# Changing a minibinder against a Thermoleophilia SRCR domain-containing protein

The target is an SRCR domain-containing protein from Thermoleophilia, possibly a single domain of it.

Target sequence: MPRKVTTLALLGALALAAPAAAPAADTGAGPEAIASKSCSLAGKTRSLGPTYTTSLSVRNTSCRSGRRLVRGWNACRRANGGADGRCRSRVLGYRCSESRSNVIRTQFDARVSCRKGSRRINHRYTQFT

Starting minibinder: DTEMDRDFDRALRRFFARNGAAELARQGADPKNIGRLTPEQQEELRQLFATRARLREAERRAA

Computed backbone of the complex, before any changes:
């Protein structure tokens, strides 16, 4: 059976009617603007036992702010129960919600969604307990 | 990543200490259960290995 190794073929509907003046849309998202993007991770932390941040993304703020929020979130969790602790306060002015999954006696996964006005910071982590 | 391997090995040892040794003590009267994991324990072990696979994949993508 032939599989559909189908080239989506950028058929060339390249119309070329594209406004020539908009060649690099990323130019608008360059040094002056930070839109939604995936970030390098905050790294591992051991103050709660091993905590692995597995994704971090931000919208309308910087990845540096995202990494600061991850560290603040971890500090808040530690103050509220250690490795299993749940943060229920704002962190750096962000209101956050956390959902946990794959919870077993040795680890859990978590997703954290944070907002502050139009700014969004989302991260996921795995916590060994 | 050697550090992640150590973290996983520690978690695995804790899993067996909690489930293996304690399970044997709890199951001492039923020999057909000695050395066996319950379905719940098997699922926990599966999740622990799945976690390792996810963390390794995340580290590969970050490299």
């Amino acid at each position: 059976m032939p599989r559909k190794v189908t080239t989506l073929a950028l058929l060339g509907a390249l119309a070329l009617a594209a406004p020539a003046a908009a060649p690099a849309a990323d130019t608008g998202a360059g040094p002056e603007a930070i839109a939604s993007k995936s970030c390098s991770l905050a790294g591992k932390t051991r103050s709660l036992g091993p905590t692995y941040t597995t994704s971090l993304s931000v919208r309308n703020t910087s990845c540096r702010s995202g990494r600061r929020l991850v560290r603040g979130w971890n500090a808040c969790r530690r103050a509220n129960g250690g490795a299993d602790g749940r943060c229920r306060s704002r962190v750096l002015g962000y209101r956050c919600s956390e959902s946990r999954s794959n919870v077993i006696r040795t680890q859990f996964d978590a997703r954290v969604s944070c907002r502050k006005g139009s700014r969004r910071i989302n991260h996921r982590y795995t916590q060994f307990t | 990543d050697t550090e992640m391997d150590r973290d996983f090995d520690r978690a695995l040892r804790r899993f067996f200490a909690r489930n293996g040794a304690a399970e044997l003590a709890r199951q001492g009267a039923d020999p057909k259960n000695i050395g066996r994991l319950t379905p719940e324990q098997q699922e926990e072990l599966r999740q622990l290995f799945a976690t390792r696979a996810r963390l390794r994949e995340a580290e590969r993508r970050a490299a």

All structures and binding outcomes here are computed predictions, not measurements.

## Step 1: Arg18 to Phe

Changing Arg18 to Phe in the binder's first helix improves predicted binding. The arginine hydrogen-bonds to the backbone of target Arg105; the phenylalanine retains a backbone hydrogen bond there and also packs against target Arg105 and Thr106. A neutral ring probably suits this positively charged loop better than another cation. This design becomes the incumbent.

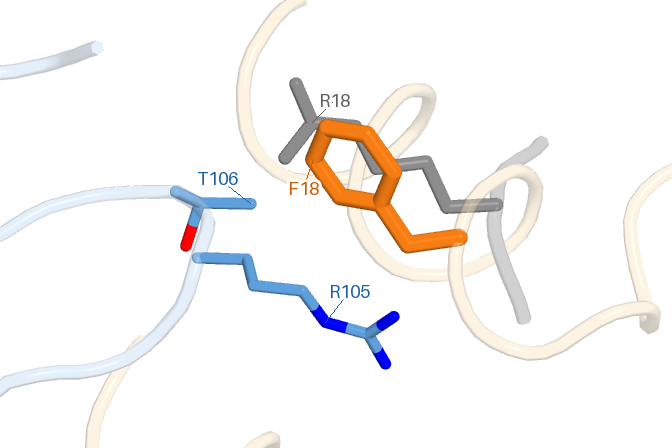
Arg18 to Phe beside target Arg105 and Thr106, with the old side chain gray, the new one orange and target residues blue. Dashes in these pictures mark polar contacts in a single prediction; the text follows the consensus of the predictions, so the two can differ.

## Step 2: Glu44 to Gln

With Glu44 to Gln in binder helix 4, predicted binding is essentially unchanged. Both side chains lie against target Ile104, a contact that seems not to need the charge. The incumbent stays.

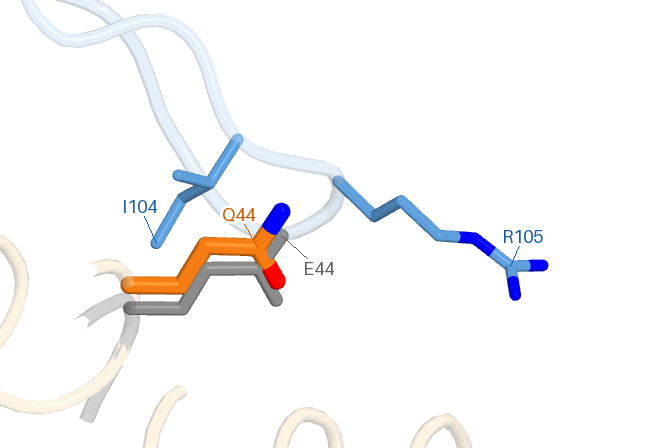
Glu44 to Gln, with target Ile104 and Arg105.

## Step 3: Arg14 to Asn, Leu55 to Ile, Ala62 to Leu

Together, these changes score below the incumbent and are dropped. Binder Asn14 only grazes target Thr106, giving up the arginine's packing and backbone hydrogen bond with target Thr129. On helix 4, Ile55 still meets target Tyr52, Thr126 and Phe128, and Leu62 still meets target Leu41. The clearest contact loss is at position 14, but that does not establish the cause.

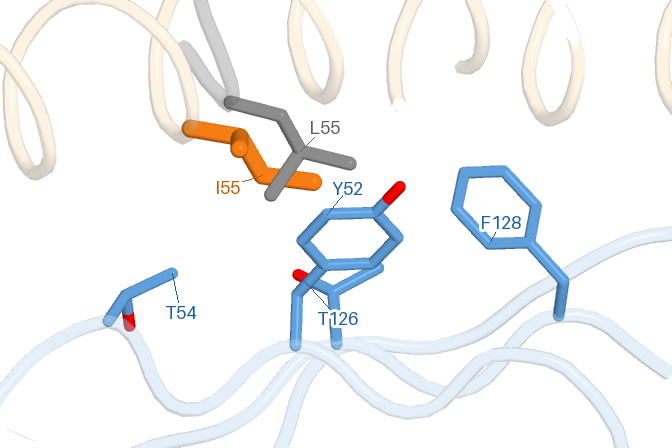
Leu55 to Ile, with target Tyr52, Thr54, Thr126 and Phe128.

## Step 4: Phe8 to Tyr

Phe8 to Tyr, in binder helix 1, has a negative predicted effect and is not kept. The phenylalanine has no stable target contact, and the tyrosine just brushes target Phe128. The contacts do not explain the decline.

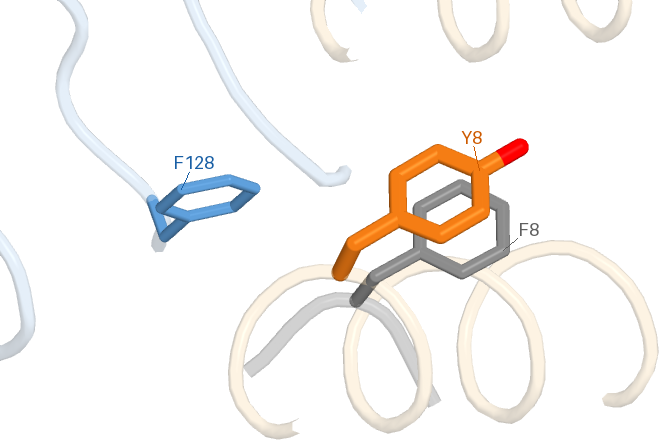
Phe8 to Tyr near target Phe128.

## Step 5: Phe18 to Pro

Computed binding goes down when binder Phe18 becomes Pro. The ring's contacts with target Arg105 and Thr106 disappear, although binder residues 11, 14 and 15 pick up contacts with that loop. Proline offers little reach and, lacking an amide hydrogen, may also distort the helix. Phe18 stays.

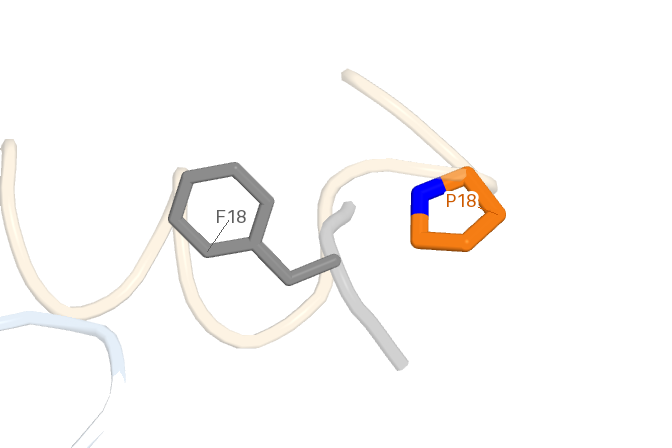
Phe18 to Pro, with the old binder laid onto the new pose and no target residue close enough to draw.

## Step 6: Asp7 to Glu, Arg54 to Lys, Leu55 to Val

This combination underperforms badly in silico and is discarded. Binder Glu7 keeps the hydrogen bond to target Tyr52 and touches target Phe128, but loses the aspartate's salt bridge to Arg46 and packing on Pro50. Binder Lys54 still pairs with target Asp109, while the shorter Val55 no longer reaches Phe128. Each change is conservative, so side-chain length and shape probably matter here.

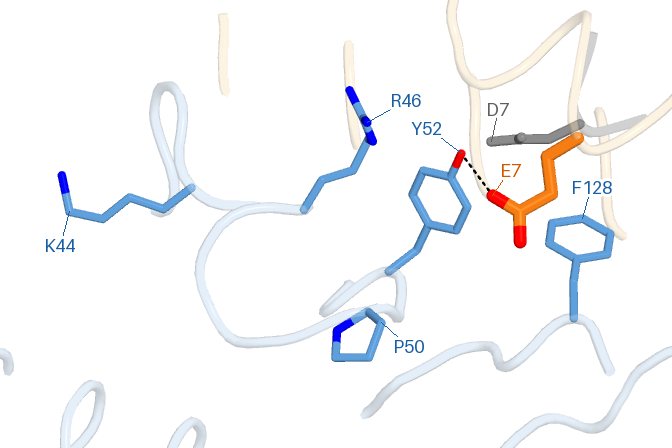
Asp7 to Glu, with target Lys44, Arg46, Pro50, Tyr52 and Phe128.

## Step 7: Asp1 to Ala, Leu48 to Phe, Leu55 to His

Predicted binding is sharply reduced by this trio, and the incumbent stands. No reliable pose emerges, so new contacts cannot be read. In the incumbent, Asp1 and Leu48 touch the target only lightly, whereas Leu55 sits against target Tyr52, Thr126 and Phe128. A polar histidine may suit that largely aromatic patch poorly, though the other changes could contribute.

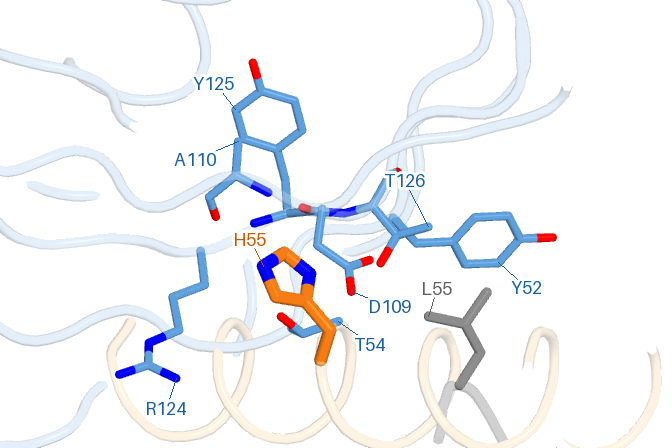
Leu55 to His, laid onto the earlier design's pose, with target residues including Tyr52, Thr54, Asp109 and Thr126.

## Step 8: Glu43 to Arg, Glu44 to Gln, Gln47 to Ile

These three helix 4 changes outperform the incumbent in silico and are all carried forward. Binder Ile47 packs on target Asn102 as well as Ile104, where the glutamine reached only Ile104. Position 43 makes no lasting contact before or after, and Gln44, neutral on its own, stays against Ile104. Better nonpolar packing is a plausible explanation, but Ile47 is never tested alone.

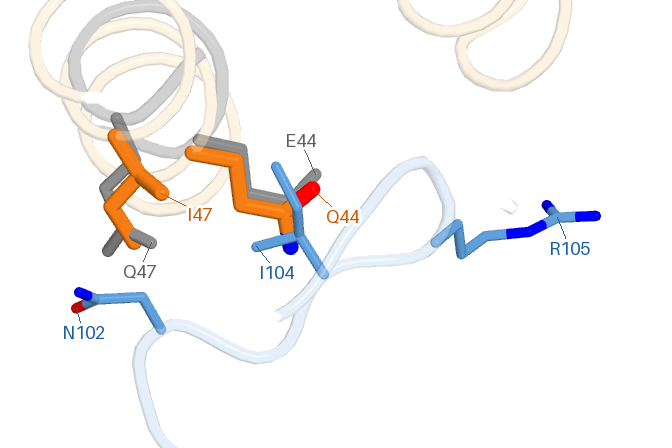
Gln47 to Ile and Glu44 to Gln, with target Asn102, Ile104 and Arg105.

## Step 9: Glu3 to Asp, Phe18 to Ile, Gln44 to Tyr

The predicted effect of this set is strongly negative, and none of it is kept. The variant cannot be placed on the target with confidence. It alters three contacts at once: binder Glu3 with target Lys44 and Arg46, Phe18 with Arg105 and Thr106, and Gln44 with Ile104. Losing the ring may matter, but blame cannot be assigned.

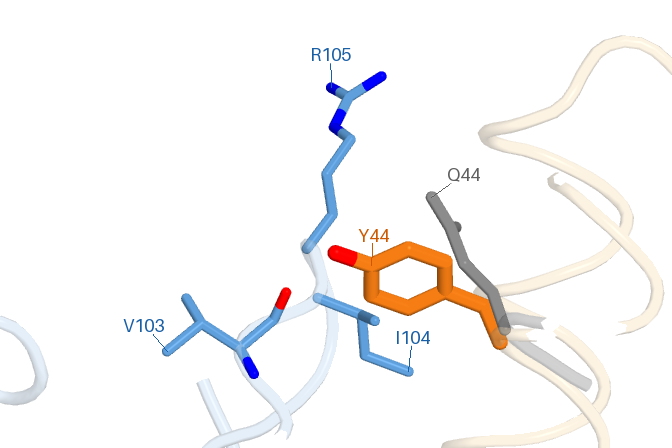
Gln44 to Tyr, laid onto the earlier design's pose, with target Val103, Ile104 and Arg105.

## Step 10: Asp7 to Tyr, Gln44 to Asn, Arg54 to Asp

With these changes the design scores far below the incumbent, which remains. Again the pose is uncertain. Binder Tyr7 removes the charge that paired with target Arg46, and Asp54 puts an acid where arginine paired with target Asp109. Losing both salt bridges is a likely cost, while the role of shortening residue 44 beside target Ile104 is unclear.

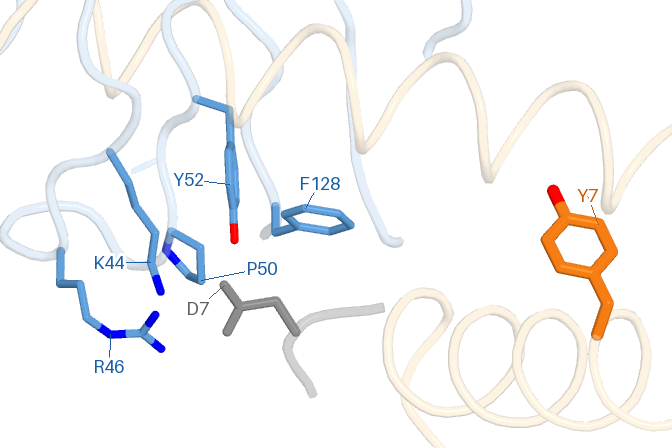
Asp7 to Tyr, laid onto the earlier design's pose, with target Lys44, Arg46, Pro50, Tyr52 and Phe128.

## Step 11: Glu3 to Asp, Met4 to Phe, Asp7 to Trp

Computed binding goes down steeply with these helix 1 changes, so they are dropped. Binder Trp7 rests on target Gly49 and Pro50, without the aspartate's salt bridge to Arg46, hydrogen bond to Tyr52 or contact with Phe128. Binder Asp3 touches Arg46 but forms neither of the glutamate's salt bridges, and Phe4 packs on Tyr52 as methionine did. Added bulk apparently cannot replace the polar network.

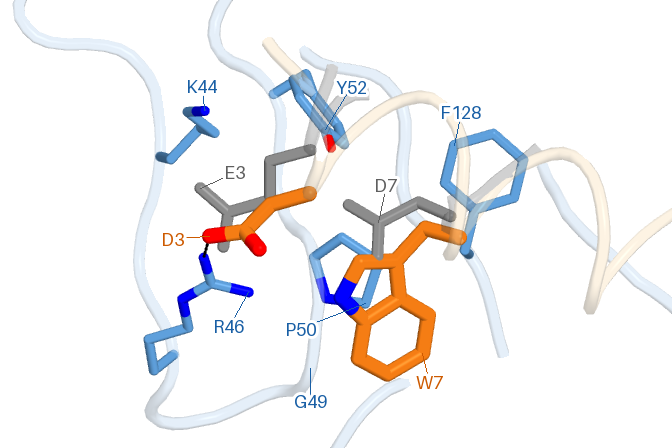
Asp7 to Trp and Glu3 to Asp, with target Lys44, Arg46, Gly49, Pro50, Tyr52 and Phe128.

## Step 12: Phe15 to Glu, Leu48 to His, Arg54 to Lys

Here predicted binding is greatly reduced, and the incumbent is retained. Binder Glu15 packs on target Arg105 and Thr106, more contact than Phe15 made, but binder Phe18 loses its hold on both. Binder His48 leaves target Ile104 and only skims Gln107, while Lys54 keeps the bridge to target Asp109. Weaker nonpolar packing on this loop may be responsible.

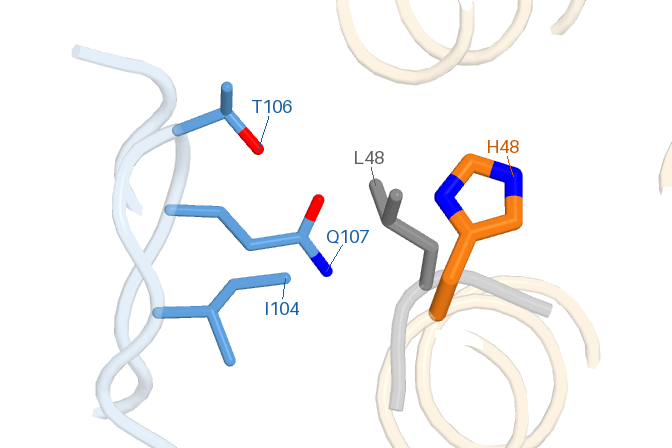
Leu48 to His, with target Ile104, Thr106 and Gln107.

## Step 13: Arg14 to Met

Arg14 to Met in binder helix 1 leaves predicted binding about the same. The methionine makes only glancing contact with target Thr106 and Thr129, and the hydrogen bond to the Thr129 backbone is gone. That bond therefore looks dispensable, and its loss alone is unlikely to explain step 3. The incumbent keeps Arg14.

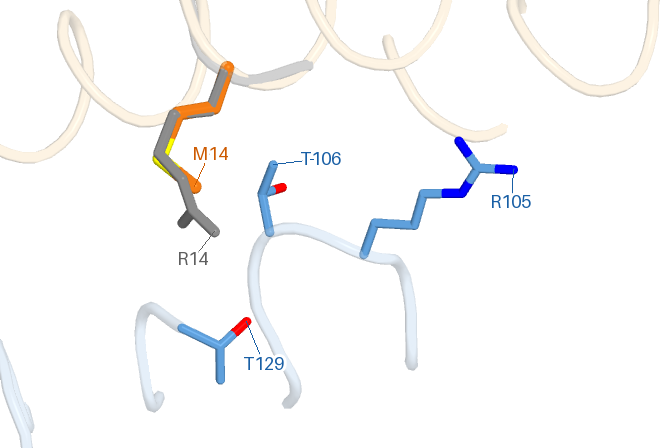
Arg14 to Met, with target Arg105, Thr106 and Thr129.

## Step 14: Glu3 to Asp, Ala21 to Leu, Leu48 to Ile

Computed binding goes up with this group, which becomes the incumbent. Binder Asp3 keeps the salt bridge to target Lys44 but not to Arg46, and Ile48 keeps target Ile104 but not Gln107. Residue 21, in helix 2, stays off the interface. These contacts do not account for the gain, but Asp3, also present in steps 9 and 11, is evidently tolerable.

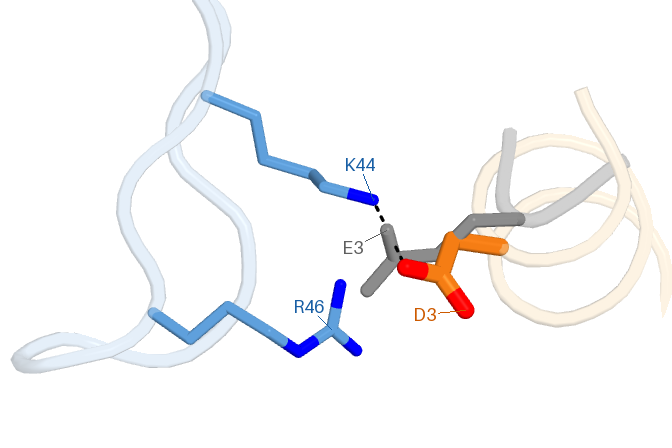
Glu3 to Asp, with target Lys44 and Arg46.

## Step 15: Gln44 to Asp

Binder Gln44 to Asp scores about level with the incumbent and is not adopted. Aspartate lies against target Ile104 as glutamine and glutamate do, suggesting tolerance for modest differences in length and charge.

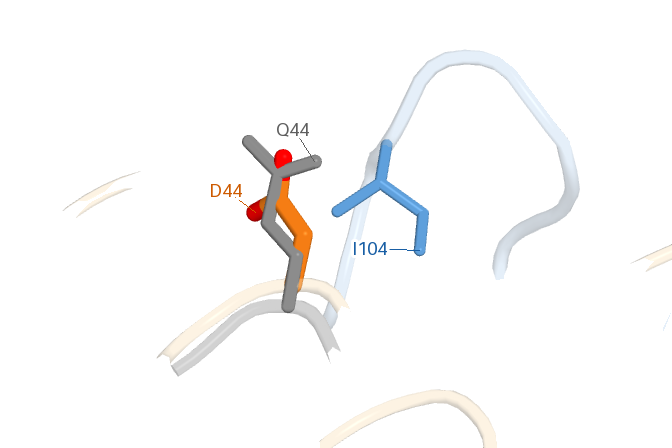
Gln44 to Asp beside target Ile104.

## Step 16: Asp1 to Met, Met4 to Leu, Gly35 to Ala

This variant underperforms by a wide margin in silico, so the incumbent holds. It yields no trustworthy pose. Of the three binder residues replaced, only Met4 has a steady target contact, with Tyr52. Branched leucine may fit there less well, or alanine may strain helix 3 where glycine did not; the causes cannot be separated.

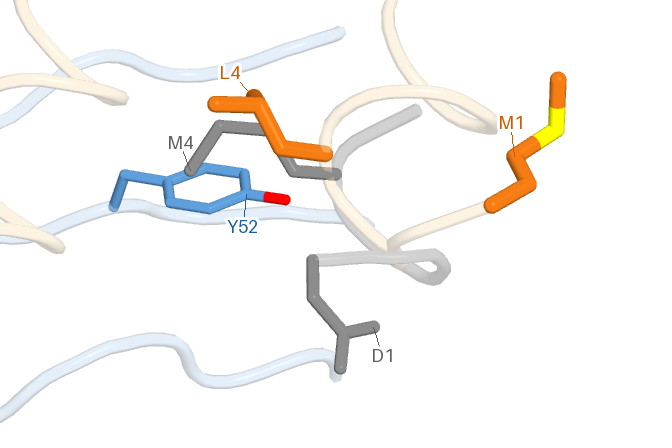
Met4 to Leu and Asp1 to Met, laid onto the earlier design's pose, with target Tyr52.

## The resulting design

The best design is the one from step 14, carrying Asp3, Phe18, Leu21, Arg43, Gln44, Ile47 and Ile48. It scores far above the start, and its predicted interface is confident.

Final sequence: DTDMDRDFDRALRRFFAFNGLAELARQGADPKNIGRLTPEQQRQLRIIFATRARLREAERRAA

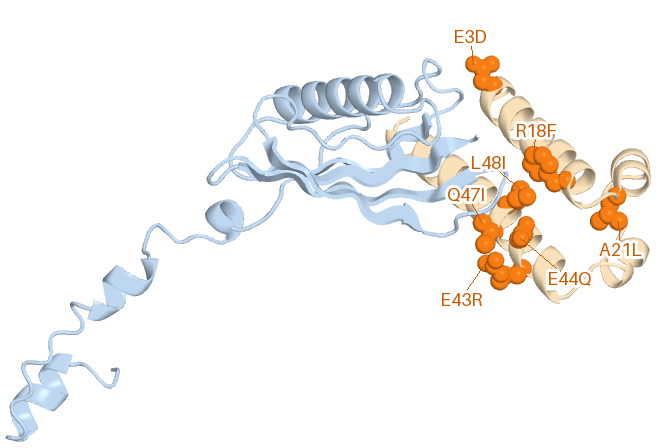
The whole final complex, target pale blue and binder pale orange, with side chains that differ from the start as orange spheres.

## What this target wants from a binder

The predictions favor two helices combining charge pairs with nonpolar packing. On helix 1, they favor an acid at position 3 for target Lys44, and Asp7 to engage target Arg46, Pro50, Tyr52 and Phe128. Binder Met4 and Ala11 pack on Tyr52 and Phe128, respectively. Phe18, against target Arg105 and Thr106, is the only gain traced to a single change.

On helix 4, they favor isoleucines at 47 and 48 around target Ile104, Thr51 hydrogen-bonded to target Gln107, Arg54 paired with target Asp109, and Leu55 against target Tyr52 and Phe128. Binder position 14 accepts Arg or Met, and position 44 accepts Glu, Gln or Asp.

The predictions disfavor Pro18 and Tyr8 in the binder. Every variant replacing Met4, Asp7, Arg54 or Leu55 also scores lower, as does the one with Glu15 and His48, although these warnings all come from combined changes.